Designing an antibody Fv against 4a-hydroxytetrahydrobiopterin dehydratase

The target is 4a-hydroxytetrahydrobiopterin dehydratase: MPGATKLTTQQVATMIASRTPKWTQVGAAEKISRNFKFRNFNEAFGFMTRVALYAEKADHHPNWYNVYNKVDVELSTHDAGGVTEKDFSLAEKMDKIAETMGQ

The starting Fv, numbered sequentially along each chain: VH: QVQLVQSGAEVKKPGASVKVSCKASGYTFTDYKMHWVRQAPGQGLEWMGYIKPKSGSTKYNEKFRGKATMTSDTSASTAYMELSSLRSDDTAVYYCARFNFMIMGLDYWGQGTTVTVSS VL: DIVMTQSPSTLSASVGDRVTITCKASQDIFDFLAWYQQKPGKAPKLLISDADKLASGVPSRFSGSGSGTEFTLTISSLQPDDFATYFCQQNYLDPWTFGQGTKLEIK

The predicted pose of the binder on its target:
Amino acid sequence: MPGATKLTTQQVATMIASRTPKWTQVGAAEKISRNFKFRNFNEAFGFMTRVALYAEKADHHPNWYNVYNKVDVELSTHDAGGVTEKDFSLAEKMDKIAETMGQ
Amino acid sequence: QVQLVQSGAEVKKPGASVKVSCKASGYTFTDYKMHWVRQAPGQGLEWMGYIKPKSGSTKYNEKFRGKATMTSDTSASTAYMELSSLRSDDTAVYYCARFNFMIMGLDYWGQGTTVTVSS
Amino acid sequence: DIVMTQSPSTLSASVGDRVTITCKASQDIFDFLAWYQQKPGKAPKLLISDADKLASGVPSRFSGSGSGTEFTLTISSLQPDDFATYFCQQNYLDPWTFGQGTKLEIK
Repeated sequence: MPGATKLTTQQVATMIASRTPKWTQVGAAEKISRNFKFRNFNEAFGFMTRVALYAEKADHHPNWYNVYNKVDVELSTHDAGGVTEKDFSLAEKMDKIAETMGQ
Repeated sequence: QVQLVQSGAEVKKPGASVKVSCKASGYTFTDYKMHWVRQAPGQGLEWMGYIKPKSGSTKYNEKFRGKATMTSDTSASTAYMELSSLRSDDTAVYYCARFNFMIMGLDYWGQGTTVTVSS
Repeated sequence: DIVMTQSPSTLSASVGDRVTITCKASQDIFDFLAWYQQKPGKAPKLLISDADKLASGVPSRFSGSGSGTEFTLTISSLQPDDFATYFCQQNYLDPWTFGQGTKLEIK
């Protein structure tokens, strides 16, 4: 059942601690979120473009908001009604991409 | 356990068509894209495209547009690829392979179907 | 199309050797790179994804590295079971493309 099962509140907390410690749980396993800040718009948009290629291959897209150098991200799986493994896989990819960009 | 079982070898004459099947088991068929890859004798691997079984939507490598037609039957957990207007340079082993989006790789492959086109 | 060029085309090595296979992309593909192993008459097998992530069940002697345009597959201590052809593959942009392959032969 990879990627489709809603995680419990405790499972989300555990996965944050072990896999994506810069992310925050929103609600009772409703979403995970992280706000990214880059040096300028070009780097923020470059981040979003790199993430978009992964998201499209995964058929799983973030809910995000960009103003200038800021990208505010929320992840959840609509069909599951909350956070799943899909959200953590994408969050890990976002973290890795941001890290290569000095974030 | 995940398994992809393809239909048997085919010998065809130029101008004919062939339909290769790929039956999936051990996972939810509609959750993963199914890709097709060919390998001509003594050659490397060539990506042909994929189908999303849930929606039936497809993406083709432009090289194979008009040559290959990918379909699926979700009730049978089976993907198909039909090759039309066969020529001798269509002789190859054709593989189906499941794309695992969580690891970004083709993690399970069928055993391959040899299609031989000769006059 | 993104061209993937492997070197060497053929590599002869002895059991226990450390071997390295290089893959170059014709443009930046970041870390959208996988490595596959193929033995004669068999389907390819996923070894590495995302340039450096070892696939489930793959021995730890295999490792991948690189980003951007240059990538390597390393086998730290070659075993008899590693005699095969190795392919890199980019999944950054359509059409996905494979390298031409590196045949690893045992001396």

All structures and binding effects here are model predictions, and experiments might show something different.

The first design mutates VL aspartate 50 to leucine in CDR-L2, which is expected to hurt. Asp50 forms a salt bridge with the target's Lys93, and with leucine the Fv cannot be placed reliably. A hydrocarbon side chain is probably a poor neighbour for that positive charge. The starting Fv remains the baseline.

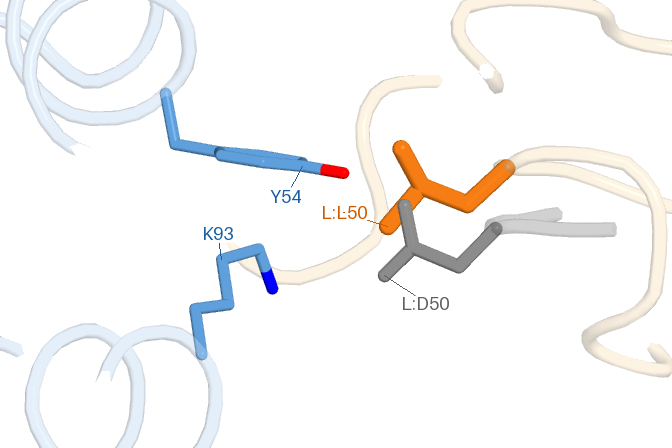
VL aspartate 50 to leucine beside target Tyr54 and Lys93, with the old side chain gray, the new one orange and target residues blue. Here and below, any dashes link polar atoms that lie close in one sampled model; the discussion ignores those that don't recur across predictions.

Changing VL phenylalanine 30 to isoleucine in CDR-L1 lowers predicted affinity. The ring lies against the target's Arg50, while the mutant has no dependable binding pose. A flat aromatic face may suit arginine better than a small branched group does.

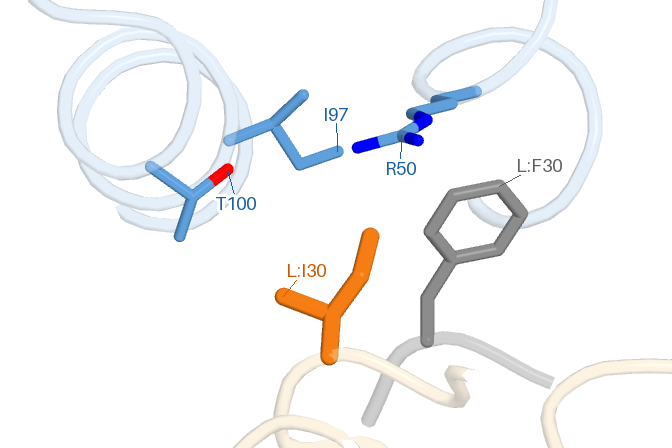
VL phenylalanine 30 to isoleucine, with target Arg50, Ile97 and Thr100.

With VL tyrosine 92 to tryptophan in CDR-L3, the design scores below the baseline. Tyr92 rests on the target's Leu53, and its backbone hydrogen bonds to target Lys57. The larger ring may fit poorly against this helix, although the mutant's placement is too uncertain to tell.

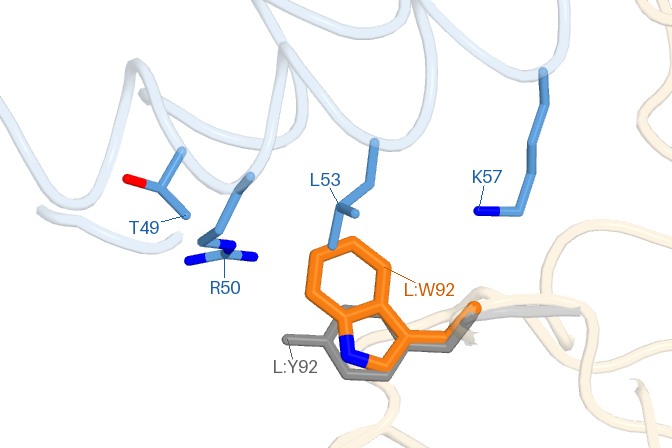
VL tyrosine 92 to tryptophan, overlaid on the earlier design's pose, with target Thr49, Arg50, Leu53 and Lys57.

In CDR-H3, VH methionine 102 to histidine leaves predicted affinity about level. Methionine touches the target's Pro2 and Glu85. Histidine keeps Glu85, trades Pro2 for target Met1 and Lys86, and hydrogen bonds to Ser89 on the same helix. Elsewhere, VL Asp52 loses its salt bridge to target Lys96. Gains and losses seem to cancel, and methionine stays.

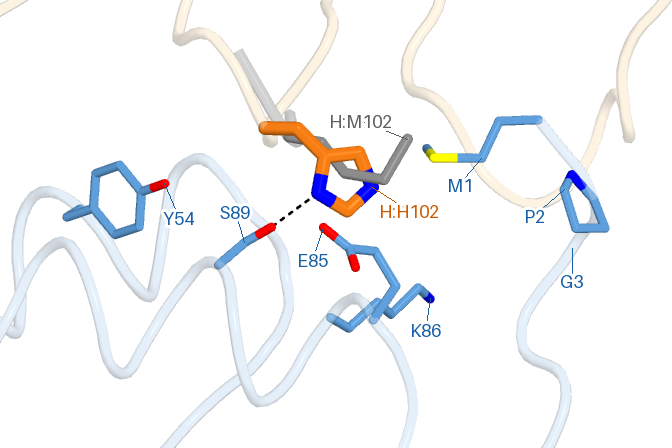
VH methionine 102 to histidine, with target Met1, Pro2, Glu85, Lys86 and Ser89.

Next door, VH phenylalanine 101 to leucine makes the modelled interface deteriorate. Phe101 sits against the target's Ala58 and Lys86, with a backbone hydrogen bond to target Tyr54. Leucine yields no trustworthy pose, which suggests that its smaller surface cannot replace the ring's contact with both helices.

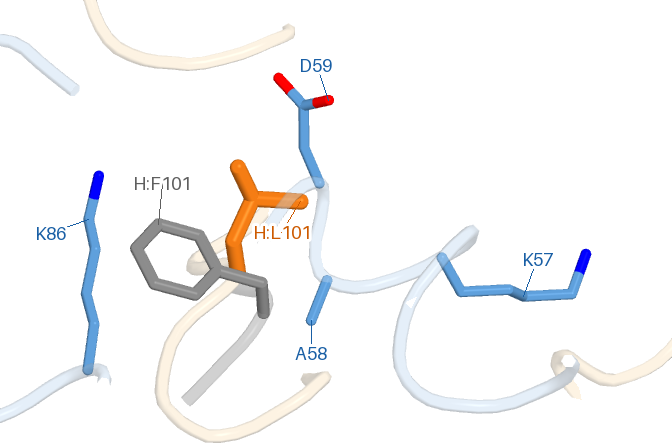
VH phenylalanine 101 to leucine, with target Lys57, Ala58, Asp59 and Lys86.

Mutating VH lysine 52 to arginine in CDR-H2 is expected to hurt. Lysine pairs with Asp59 in a target loop. Arginine keeps the charge, yet the complex is no longer predicted with confidence, so side-chain shape may matter too. The baseline is still the starting Fv.

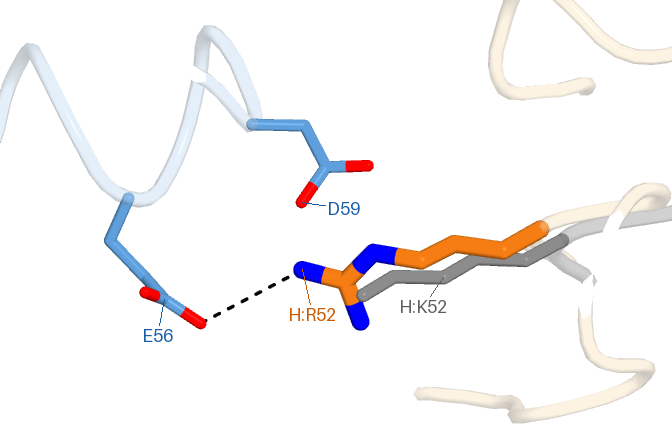
VH lysine 52 to arginine, with target Glu56 and Asp59.

Changing VL phenylalanine 32 to glutamate in CDR-L1 raises predicted affinity. Where the ring leans on the target's Tyr54 and Lys93, glutamate forms salt bridges with both Lys57 and Lys93. An acid plausibly suits this spot because it can link lysines from two helices.

The surroundings also shift. VL Asn91 gains a hydrogen bond to target Lys57, and VL Leu93 meets target Leu53. VH Phe101 loses its backbone hydrogen bond, and VL Asp50 and Asp52 lose their salt bridges. This design becomes the baseline.

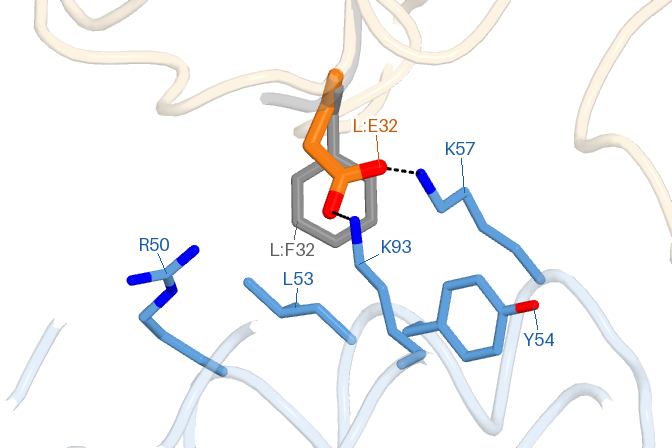
VL phenylalanine 32 to glutamate, with target Tyr54, Lys57 and Lys93.

A design with VL tyrosine 92 to phenylalanine scores about the same as this baseline. Either ring rests on the target's Leu53, so the hydroxyl appears to add little. VH Met104 picks up a contact with target Ala58 without evident benefit, and tyrosine is retained.

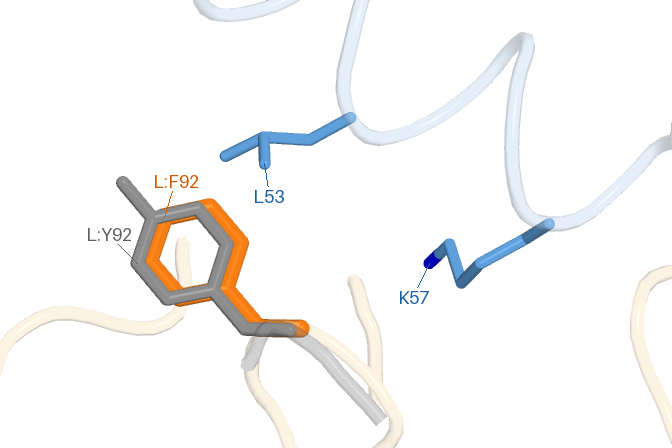
VL tyrosine 92 to phenylalanine, with target Leu53 and Lys57.

In CDR-H2, VH lysine 54 to tyrosine makes little difference to predicted affinity. Lysine's salt bridge to the target's Asp79 disappears, tyrosine finds no lasting partner, and VH Met102 loses touch with target Pro2. That bridge seems dispensable, but the mutation is not carried forward.

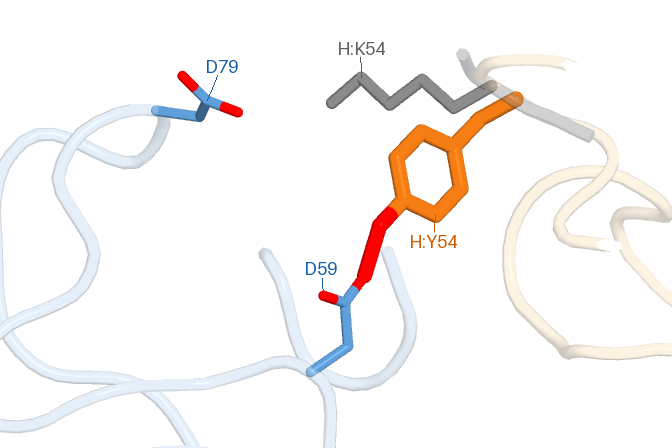
VH lysine 54 to tyrosine, with target Asp59 and Asp79.

The next design combines VL glutamate 32 to phenylalanine with VL leucine 93 to serine, and it scores below the baseline. The restored ring contacts the target's Leu53 and Tyr54 but gives up both lysine salt bridges, while serine, in CDR-L3, drops leucine's contact with Leu53. Among other shifts, VL Asn91 loses a hydrogen bond to target Lys57, and the VL Asp50 and Asp52 bridges return. The result fits the earlier preference for glutamate, though serine may share the blame.

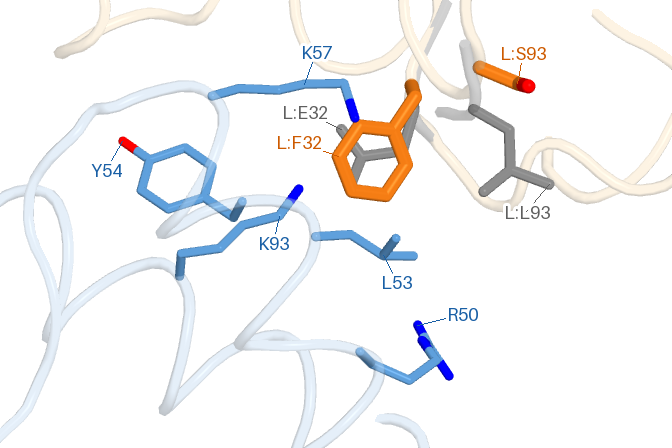
VL glutamate 32 to phenylalanine and leucine 93 to serine, with target Leu53, Tyr54, Lys57 and Lys93.

With VL phenylalanine 30 to glutamate, predicted affinity is essentially unchanged. Ring contact with the target's Arg50 gives way to a salt bridge with its Lys93. VH Asp31 and Met104 gain contacts with target Met1 and Ala58, respectively, while VH Lys52 stops packing against target Asp59 and VH Lys54 loses its bridge. The exchange looks even, and the baseline stands.

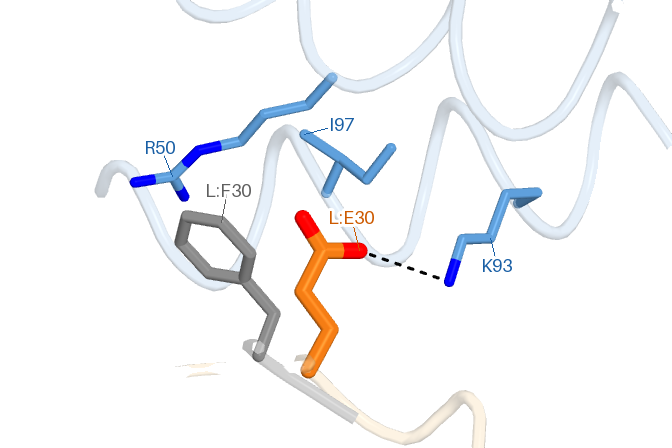
VL phenylalanine 30 to glutamate, with target Arg50, Lys93 and Ile97.

When VH lysine 33 to arginine, in CDR-H1, accompanies VL phenylalanine 30 to glutamate, the modelled interface improves. Lys33 hydrogen bonds to the target backbone at Glu56 and Lys57. Arginine keeps the Glu56 bond, lies against Lys57 and adds a salt bridge to target Asp59, perhaps because its broad charged tip can serve several partners. VL Glu30 now pairs with both Arg50 and Lys93 of the target.

Since Glu30 alone is neutral and causes the same shifts elsewhere, arginine appears to make the difference, though it may need Glu30 to do so. Both mutations enter the baseline.

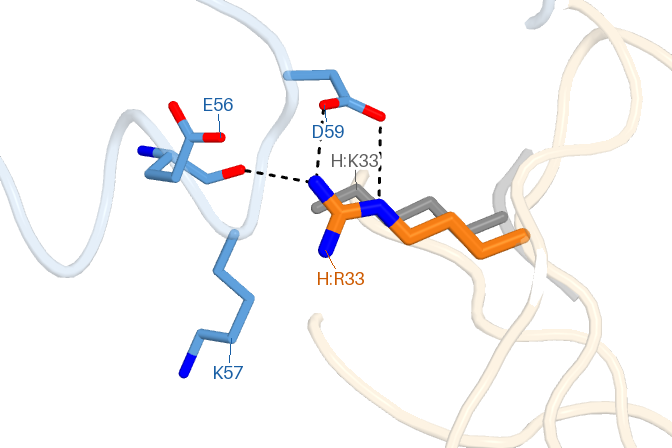
VH lysine 33 to arginine, with target Glu56, Lys57 and Asp59.

Pairing VH aspartate 31 to alanine with VL tyrosine 92 to tryptophan gives a far lower predicted affinity. Asp31, in CDR-H1, touches the target's Met1 and Pro2 and hydrogen bonds to the Met1 backbone, whereas alanine makes no persistent contact. Tryptophan still reaches target Leu53. Elsewhere, VL Glu30 loses its bridge to target Lys93 and VH Met104 leaves target Ala58. Separating the like charges of VL Lys53 and target Lys96 evidently does not compensate. Tryptophan is also unfavourable in the starting Fv, but the two mutations' shares cannot be separated here, and neither is kept.

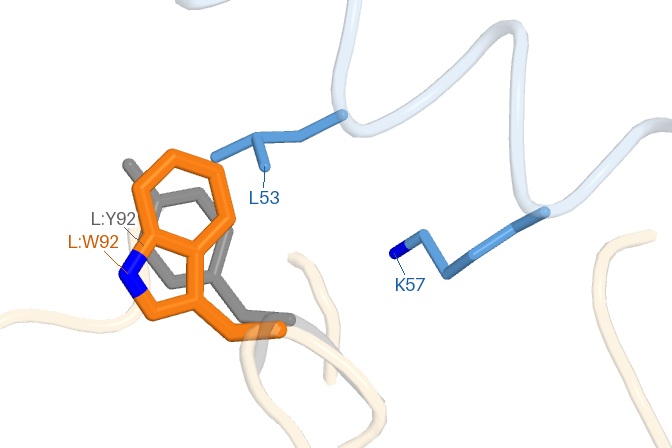
VL tyrosine 92 to tryptophan, with target Leu53 and Lys57.

Mutating VH aspartate 31 to tryptophan is expected to help. The hydrogen bond to the target's Met1 backbone goes, but contact with Met1 and Pro2 remains. A broad indole ring probably covers these nonpolar residues better than a short acid can. Trp31 joins the baseline.

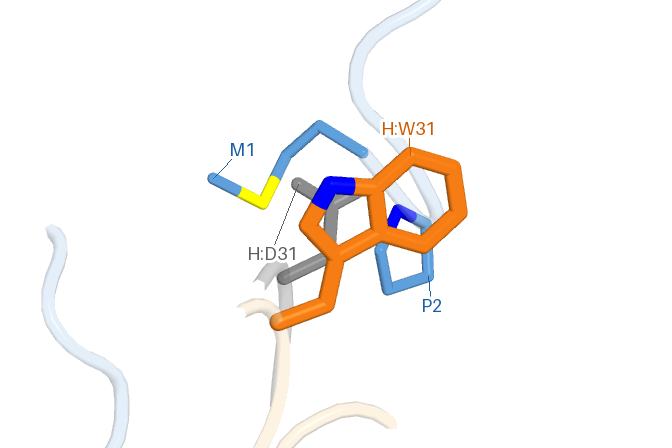
VH aspartate 31 to tryptophan, with target Met1 and Pro2.

In CDR-L1, VL aspartate 31 to tyrosine scores far below the baseline. Aspartate bridges the target's Lys93 and Lys96, while tyrosine merely rests against Lys96. VL Glu30 also loses its salt bridge to Lys93, and VL Glu32 no longer packs against that lysine. Removing the middle acid seems to unsettle its neighbours, so aspartate stays.

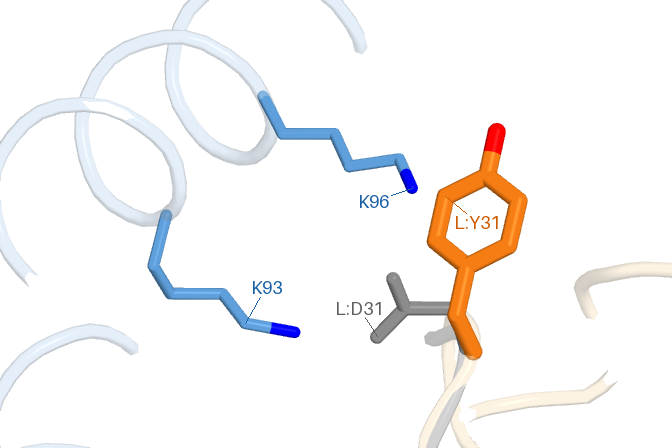
VL aspartate 31 to tyrosine, with target Lys93 and Lys96.

The best design overall carries VH Trp31, VH Arg33, VL Glu30 and VL Glu32: VH: QVQLVQSGAEVKKPGASVKVSCKASGYTFTWYRMHWVRQAPGQGLEWMGYIKPKSGSTKYNEKFRGKATMTSDTSASTAYMELSSLRSDDTAVYYCARFNFMIMGLDYWGQGTTVTVSS VL: DIVMTQSPSTLSASVGDRVTITCKASQDIEDELAWYQQKPGKAPKLLISDADKLASGVPSRFSGSGSGTEFTLTISSLQPDDFATYFCQQNYLDPWTFGQGTKLEIK

It scores far above the starting Fv, although its interface is predicted with only moderate confidence.

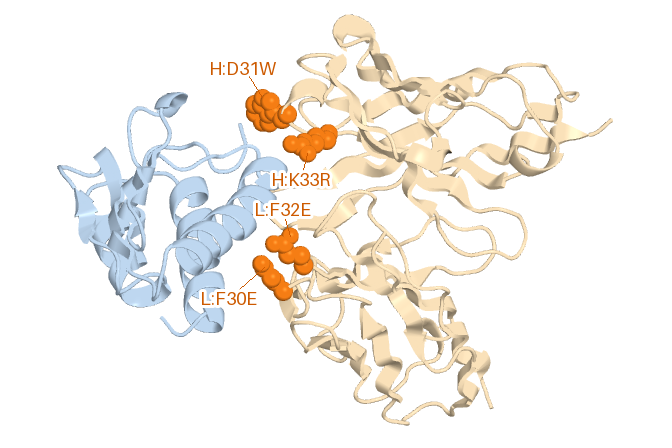
The final complex, with the target pale blue, the Fv pale orange and side chains that differ from the start as orange spheres.

Against this target, the predictions favor acids at VL positions 30, 31 and 32, facing the target's Arg50, Lys57, Lys93 and Lys96. The case is clearest for Asp31 and Glu32, since Glu30 shows a gain only alongside VH Arg33. The target's acidic Glu56 and Asp59 call for the opposite charge, with arginine preferred at VH 33 and lysine at VH 52.

Around these charges, the predictions favor well-sized rings: tryptophan at VH 31 over the target's Met1 and Pro2, phenylalanine at VH 101 against its Ala58 and Lys86, and tyrosine or phenylalanine at VL 92 on its Leu53. VH 54 and VH 102 each tolerate the one replacement tried. The changes to avoid are uncharged groups in place of the acids at VL 31, 32 or 50, smaller aliphatic side chains at VL 30 or VH 101, arginine at VH 52, and tryptophan at VL 92.